A review of minibinder variants against Mediator subunit 31

The target was Mediator of RNA polymerase II transcription subunit 31 from Phaeosphaeria nodorum: MASPPAQERPDVPLHGGFTRFELELEFVQCLANPVYLNYLATQKYFDKPEFVAYLDYLQYFAEPKYIKFLHHPGPTLRALELLQQERFRQDIITPGLANKLQIEGQRNAVPSQKD

The starting design was an 88-residue minibinder: SRERVKESAREAIEFGREQRRRFLRGEIGMRELHEVLKFLNRMANRGQEAYTAAGFDDPELQALITEVYEVFQASFEAFQEAMRRASR

Modelled complex:
């Protein structure tokens, strides 16, 4: 399905790129959080082809002009990449995997203590 | 403390649900809802840090974090729908 070129549509003032970008920025940064990914899996969001397509669309944050806005570009873009794989989407419903990813993503912040 | 985090999460959930209702009624706009999304994301991060520090052994905290994300998702979808309607 082809989208019409932007300059061929009348501009609607309230849907300016800034507001959409800000919304997408908040959403995409949640994807770095494995508990959120687990929530999405348990609510069957990954069963919706349009939601999976939306995740593919959001990979535009990997472009140089957008990546600079991410607080954690490595983990965020890695999560987006993994989410394109059906096996990962199936596996993240398992709480153990989400917990493991959380530990790996925050290793520096978690005290390394052996009592 | 972890109990303080749980209390903050409960407050954030109630606040987020009310703000979403206000948005759907036209009482607040996209700028306000955007701030709510940022707030819920920060609350979820605080919860995850506490949950990790508890060794993933606090089912109540896990449920609260999940509920914060539920409110986030509902608000995010309301925002998306408003944007789609404006694009038509």
């Amino acid at each position: 399905m082809a989208s019409p070129p932007a300059q061929e549509r009348p501009d609607v003032p309230l849907h300016g790129g800034f507001t959409r970008f800000e919304l997408e920025l908040e959403f995409v940064q949640c994807l770095a959080n494995p508990v959120y990914l687990n929530y999405l899996a348990t609510q069957k969001y990954f069963d919706k082809p349009e939601f999976v397509a939306y995740l593919d669309y959001l990979q535009y944050f990997a472009e140089p002009k957008y990546i600079k806005f991410l607080h954690h570009p490595g983990p965020t873009l890695r999560a987006l990449e993994l989410l394109q794989q059906e096996r990962f989407r199936q596996d993240i419903i398992t709480p153990g995997l989400a917990n493991k990813l959380q530990i790996e993503g925050q290793r520096n912040a978690v005290p390394s203590q052996k009592d | 403390s972890r109990e303080r985090v749980k209390e903050s999460a409960r407050e954030a959930i109630e606040f987020g649900r009310e703000q979403r209702r206000r948005f759907l009624r036209g009482e607040i706009g996209m700028r306000e809802l955007h701030e709510v999304l940022k707030f819920l994301n920060r609350m979820a991060n605080r919860g995850q840090e506490a949950y990790t520090a508890a060794g993933f052994d606090d089912p109540e905290l896990q449920a609260l974090i999940t509920e914060v994300y539920e409110v986030f998702q509902a608000s995010f979808e309301a925002f998306q729908e408003a944007m789609r309607r404006a694009s038509r």

The site was mostly helical. The binder's second helix lay against target Glu22, Glu26 and Asn33, and the following loop reached target Asn99 and Ile103. Its third helix covered a more hydrophobic stretch of the target, including Leu23, Phe27, Val35, Tyr36, Tyr39 and Tyr45.

Every structure and every verdict on binding came from computation, not measurement. Each design was made from the best so far, the incumbent, and compared with it. Mutated residues are always the binder's, and their partners the target's.

The first design carried Y69V, on the third helix. Tyr69 had hydrogen-bonded to target Asn33 and rested against Val35, Tyr36 and Tyr39. In this variant, the binder's predicted hold was about unchanged, and the starting design stayed. Valine retained only the two tyrosines, suggesting that the ring and its hydrogen bond were dispensable.

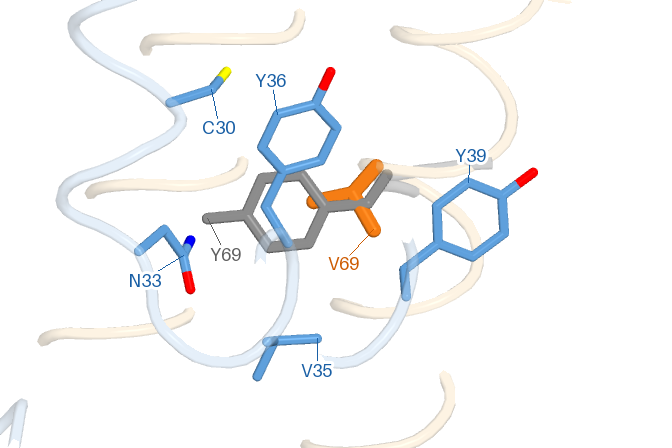
Y69V among target Asn33, Val35, Tyr36 and Tyr39, with the old side chain gray, the new one orange and target residues blue. The close-ups each come from a single predicted structure, whose polar contacts are dashed; the discussion ignores those that don't recur across predictions.

F79I changed a phenylalanine late in the third helix that had touched target Thr19 and Leu23. Put simply, it was predicted to make the binder stick more tightly, and this design became the incumbent. Isoleucine kept Leu23 and exchanged Thr19 for Phe18, probably a better partner for a hydrophobic side chain.

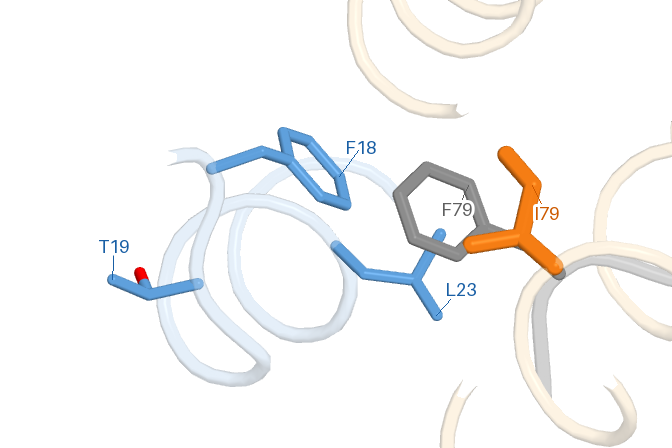
F79I beside target Phe18, Thr19 and Leu23.

F72H/F76W/I79Y altered one face of that helix. Phe72 had met target Cys30; Phe76 had covered Leu23, Phe27 and Tyr54; and Ile79 had touched Phe18 and Leu23. The mutations left the modelled hold much as it was and were not kept. His72 and Trp76 preserved their predecessors' partners, and Tyr79 stayed on Phe18, which may explain the tolerance. New hydrogen bonds to the target backbone brought no net gain.

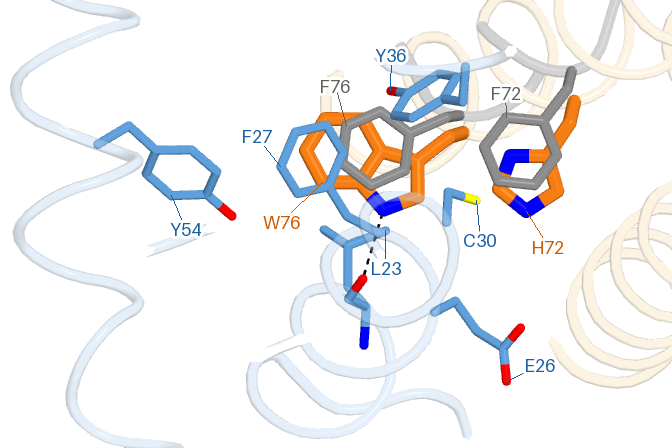
F76W and F72H with target Leu23, Phe27, Cys30 and Tyr54.

N45H/F56Y/F76I combined another replacement of Phe76 with changes to second-helix Asn45, which had bonded to target Asn33, and loop residue Phe56, which had touched Asn99 and Ile103. This sequence was computed to bind about as tightly as the incumbent, which stayed. His45 lost the bond, while Tyr56 added Gln102. Ile76 still reached Leu23 and Phe27, so an aromatic ring there appeared optional.

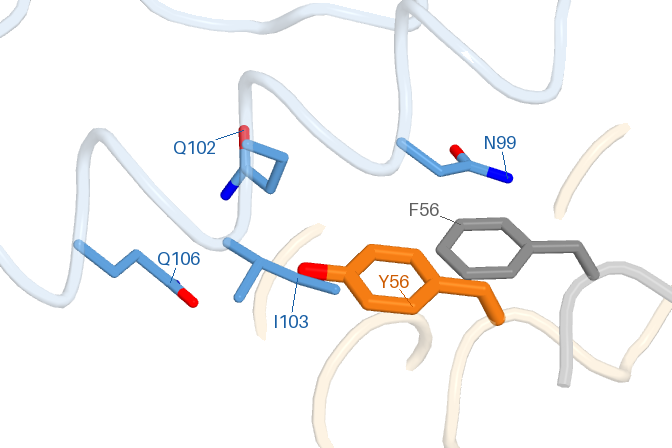
F56Y near target Asn99, Gln102 and Ile103.

Y51L/Q73T/F76L changed Phe76 again, along with second-helix Tyr51, which had grazed target Asn99, and third-helix Gln73, which had bonded to Tyr36 and touched Tyr45. In this variant, the expected hold was essentially the same, and nothing was carried forward. Leu51 made no lasting contact. Thr73 kept the Tyr36 bond and Leu76 covered Leu23 and Phe27, apparently preserving what mattered.

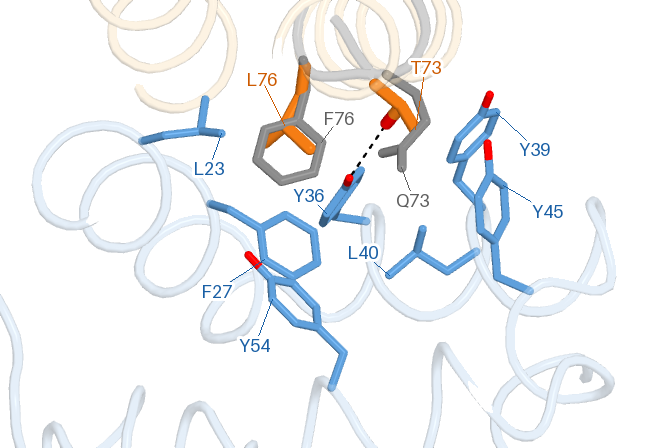
Q73T and F76L with target Leu23, Phe27, Tyr36 and Tyr45.

Before H34R/E70L/I79L, second-helix His34 had lain against target Phe18, Glu22 and Glu26, third-helix Glu70 against Tyr39, and Ile79 against Phe18 and Leu23. The binder was predicted to stick much as before, so the incumbent remained. Both leucines kept the old contacts, and Arg34 formed salt bridges with both glutamates. The cost of taking charged groups out of water may have offset their attraction.

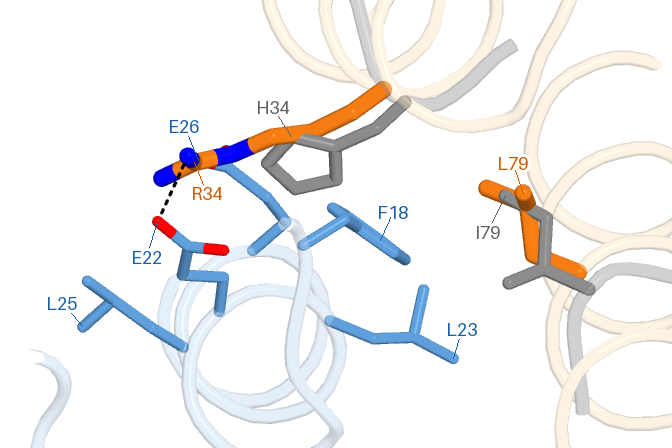
H34R and I79L with target Phe18, Glu22, Leu23 and Glu26.

M30W/F56L/E70F replaced second-helix Met30, on target Phe18, together with Phe56, on Asn99 and Ile103, and Glu70, on Tyr39. It left the computed hold about level and was set aside. All three new side chains met the same partners as the old, suggesting that these positions were undemanding about shape.

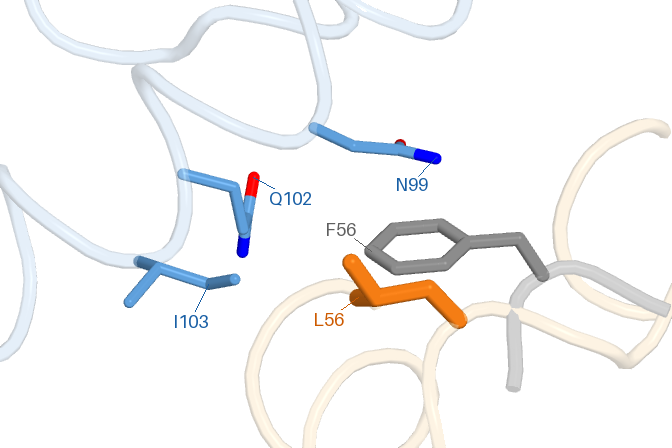
F56L beside target Asn99, Gln102 and Ile103.

F56N/Y69L/Q73T changed that loop phenylalanine and two hydrogen-bonding residues, Tyr69, paired with target Asn33, and Gln73, paired with Tyr36. The sequence bound with similar predicted tightness and did not replace the incumbent. Asn56 bonded to Asn99, Leu69 nestled against Cys30, Val35 and Tyr36, and Thr73 kept the Tyr36 bond. Nonpolar contact again seemed sufficient at binder position 69.

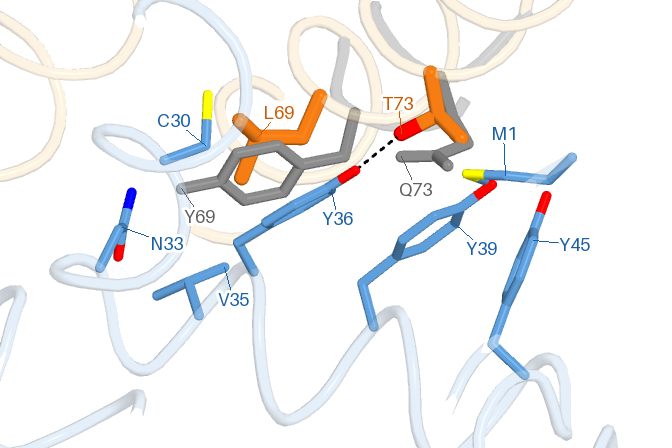
Y69L and Q73T among target Cys30, Asn33, Val35 and Tyr36.

F56N/Q73L/F76V repeated the loop mutation while replacing Gln73, the partner of target Tyr36, and Phe76, which had spanned Leu23, Phe27 and Tyr54. In this variant, the modelled hold was weaker, and the design was dropped. Asn56 bonded to the Asn99 backbone. Leu73 touched Met1 and Tyr45 but could not bond to Tyr36, and Val76 reached only Leu23. Either the missing bond or the thinner packing could have been responsible.

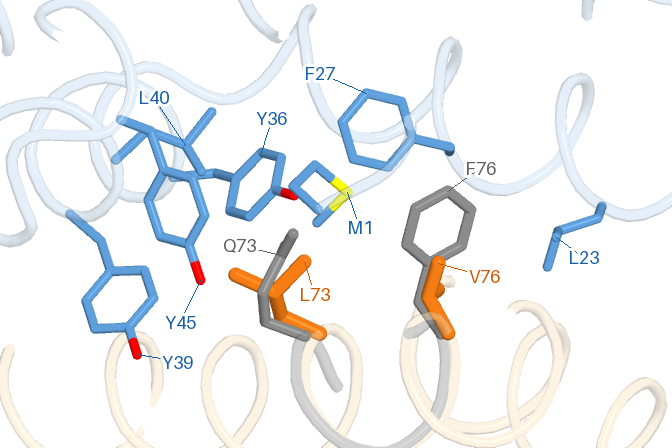
Q73L and F76V with target Leu23, Phe27, Tyr36 and Tyr45.

R31M/F76V/E77V changed Phe76 alongside second-helix Arg31, which had bonded to the backbone of target Gly17, and third-helix Glu77, which had bonded to Tyr45. Put simply, the binder was predicted to stick far less tightly, and the incumbent stood. Met31 lay on Gly16 and Phe18, Val76 touched Leu23 and Phe27, and Val77 only brushed Tyr45. Valine may have been too small at position 76 even with both partners in reach, though the lost hydrogen bonds were also plausible causes.

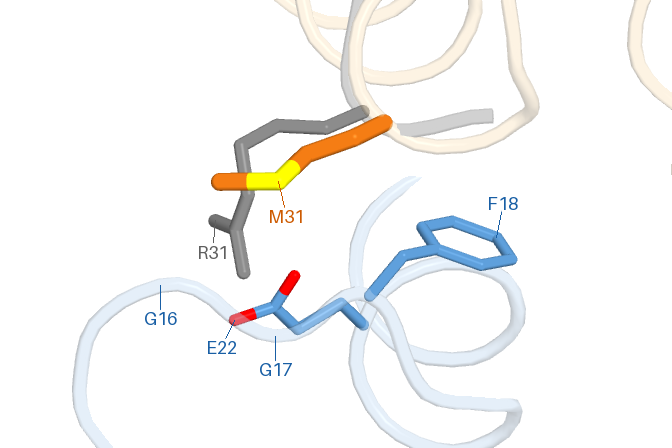
R31M beside target Gly16, Gly17 and Phe18.

T52N/Q73W/M83T involved second-helix Thr52, which had touched target Gln106; Gln73, bonded to Tyr36; and Met83, which had stretched from the end of the third helix over Phe18, Thr19, Arg20 and Leu23. It left the computed hold far looser and was discarded. Asn52 met Gln102, Trp73 traded the Tyr36 bond for one to Tyr45 and reached Phe27 and Phe51, and Thr83 scarcely met Phe18. The new aromatic contacts apparently could not offset losing the methionine's packing, the Tyr36 bond, or both.

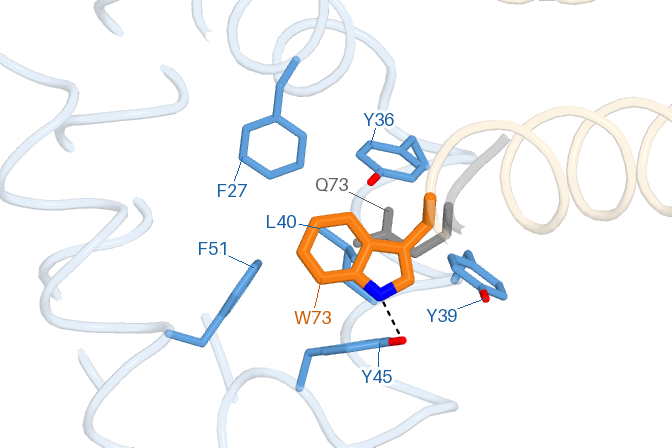
Q73W among target Phe27, Tyr36, Tyr45 and Phe51.

K38H replaced a second-helix lysine that had leaned on target Glu26. The sequence was expected to bind about as tightly as before and was not retained. Histidine kept that contact and added a hydrogen bond to Glu26, perhaps worth little more than the bonds to water it replaced.

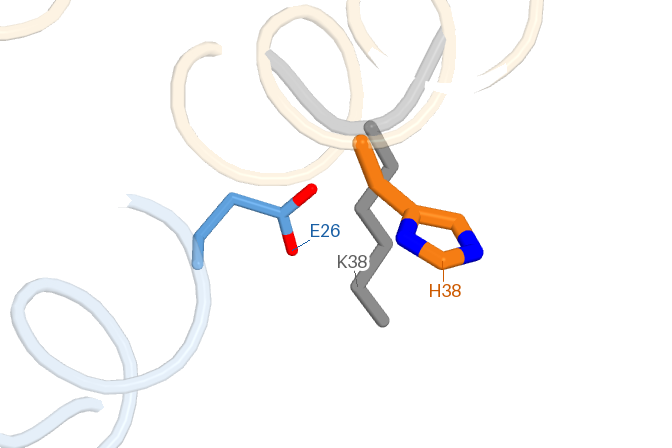
K38H next to target Glu26.

F76Q changed only the ring that had sat on target Leu23, Phe27 and Tyr54. In this variant, the predicted hold was far weaker, and the incumbent stayed. Glutamine bonded to the Leu23 backbone but gave up the packing, and binder Gln73 lost its Tyr36 bond. Together with the tolerated tryptophan, isoleucine and leucine, this implied that the patch needed a sizeable hydrophobic side chain.

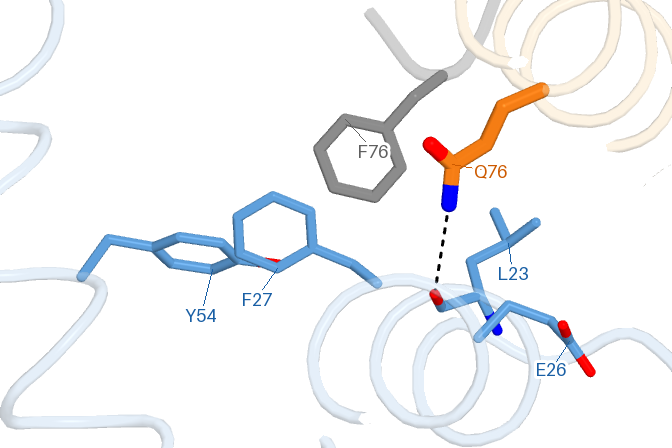
F76Q with target Leu23, Phe27 and Tyr54.

M30Y/K38Y/Y69V replaced Met30, on target Phe18; Lys38, on Glu26; and Tyr69, bonded to Asn33. The binder stuck much as before in the prediction, and the mutations were left behind. Tyr30 added a bond to His15, Tyr38 stayed on Glu26, and Val69 touched Tyr36 and Tyr39. The gains and losses were presumably small or balanced.

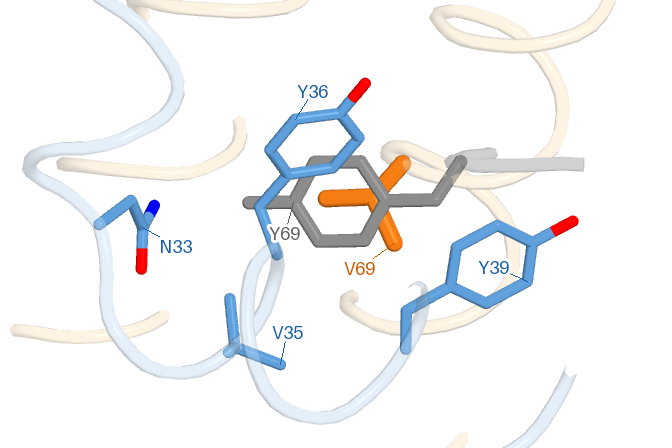
Y69V near target Asn33, Val35, Tyr36 and Tyr39.

F56N/Q62F/E70K changed Phe56, on target Asn99 and Ile103; Gln62, early in the third helix and without a stable partner; and Glu70, on Tyr39. It left the modelled hold tighter, and all three mutations joined F79I in the incumbent. Asn56 only skimmed the target, Lys70 stayed on Tyr39, and Phe62 reached Val35, as did binder Ile65. Better cover of that hydrophobic valine may have helped, but so might the charge reversal at position 70.

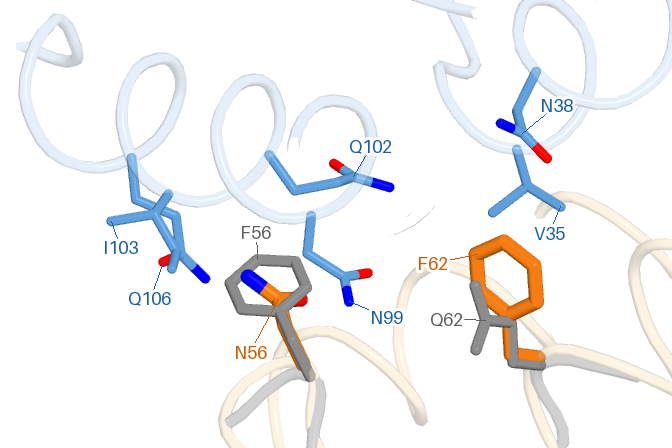
F56N and Q62F with target Val35, Asn38, Asn99 and Ile103, the old binder overlaid on the new pose.

K38R/N41H/F62Q removed that ring from target Val35 and changed two second-helix partners of Glu26: Lys38, which had touched it, and Asn41, which had bonded to its side chain and backbone. The sequence bound with about the same computed tightness, so the incumbent stayed. Arg38 remained on Glu26, Gln62 lost contact, and His41 bonded to Glu26 while reaching Gln29 and Cys30. Either Phe62 was not essential or the other mutations made up for it.

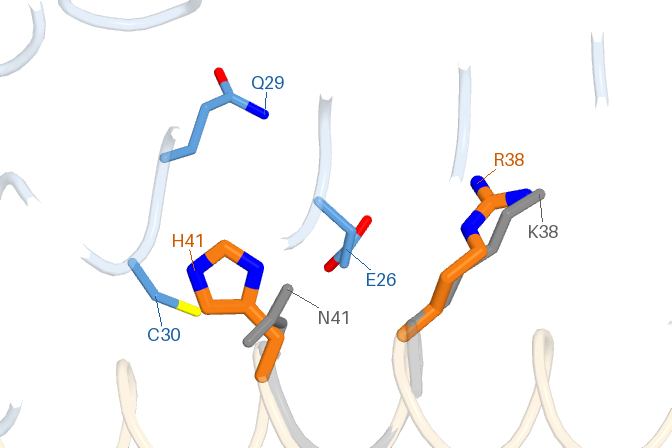
N41H and K38R beside target Glu26, Gln29 and Cys30.

K38R/F72M/S87R replaced Lys38, on target Glu26; Phe72, by then against Glu26, Phe27 and Cys30; and Ser87, which had no steady partner near the binder's end. In this variant, the expected hold was weaker, and it was dropped. Arg38 kept its contact and Arg87 found none, while Met72 merely grazed Cys30. Lost packing at position 72 seemed the likeliest cause, since histidine, another flat ring, had been tolerated there.

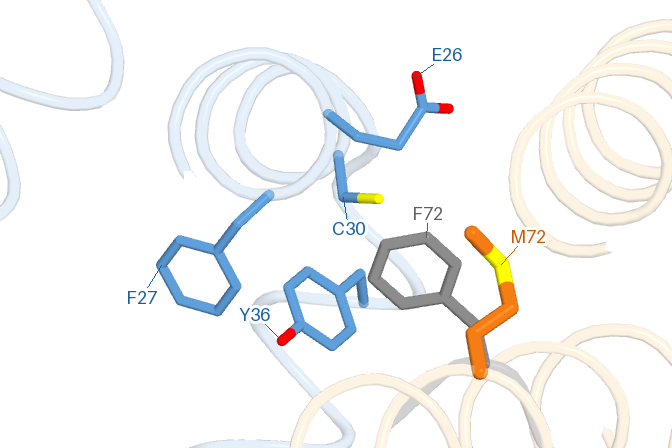
F72M with target Glu26, Phe27 and Cys30.

N41R/Y69L/Q73T replaced Asn41, Tyr69 and Gln73, which had hydrogen-bonded to target Glu26, Asn33 and Tyr36, respectively. Put simply, the binder was predicted to stick slightly more tightly, and it became the incumbent. Arg41 formed a salt bridge with Glu26 and lay along Gln29 and Cys30, Leu69 touched Val35 and Tyr36, and Thr73 kept the Tyr36 bond. Arginine's combination of charge and packing was a plausible source of the small gain, although N41R was never tried alone.

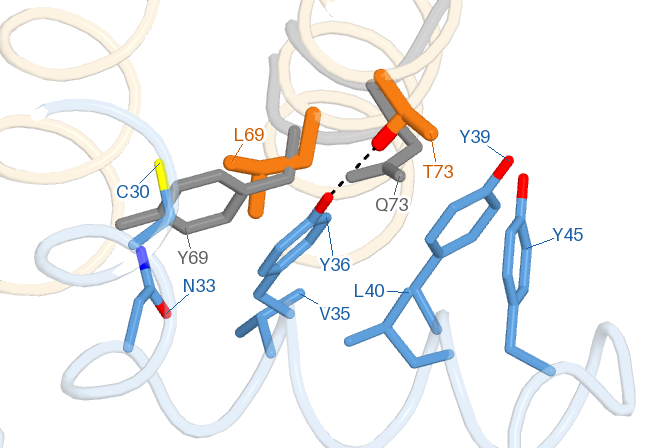
Y69L and Q73T with target Asn33, Val35, Tyr36 and Tyr39.

That design was the best overall. It carried N41R/F56N/Q62F/Y69L/E70K/Q73T/F79I, had a confidently modelled interface, and was predicted to bind far better than the start. Its sequence was: SRERVKESAREAIEFGREQRRRFLRGEIGMRELHEVLKFLRRMANRGQEAYTAAGNDDPELFALITEVLKVFTASFEAIQEAMRRASR

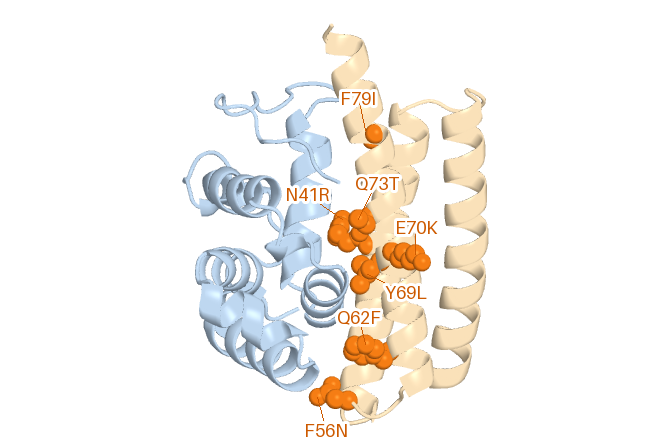
The whole final complex, with the target pale blue, the binder pale orange and side chains that differ from the start as orange spheres.

The predictions favored a binder with a hydrophobic third-helix face. The clearest need was a sizeable nonpolar residue at binder position 76, over target Leu23 and Phe27. Isoleucine at 79, against target Phe18 and Leu23, was the only gain traced to a single mutation. Evidence from combined mutations also supported a ring at 72 and a long nonpolar side chain at 83, with phenylalanine at 62 a less certain asset.

Around that face, the favored designs had glutamine or threonine at 73 bonding to target Tyr36 and glutamate at 77 bonding to target Tyr45, and the best added arginine at 41 against target Glu26. Binder positions 30, 38, 56, 69 and 70 accepted varied side chains. The predictions argued against glutamine at 76 and, less directly, against valine at 76 or 77, methionine at 72, leucine or tryptophan at 73, and threonine at 83. Extra hydrogen bonds or salt bridges did not reliably improve predicted binding, and were no substitute for the central hydrophobic packing.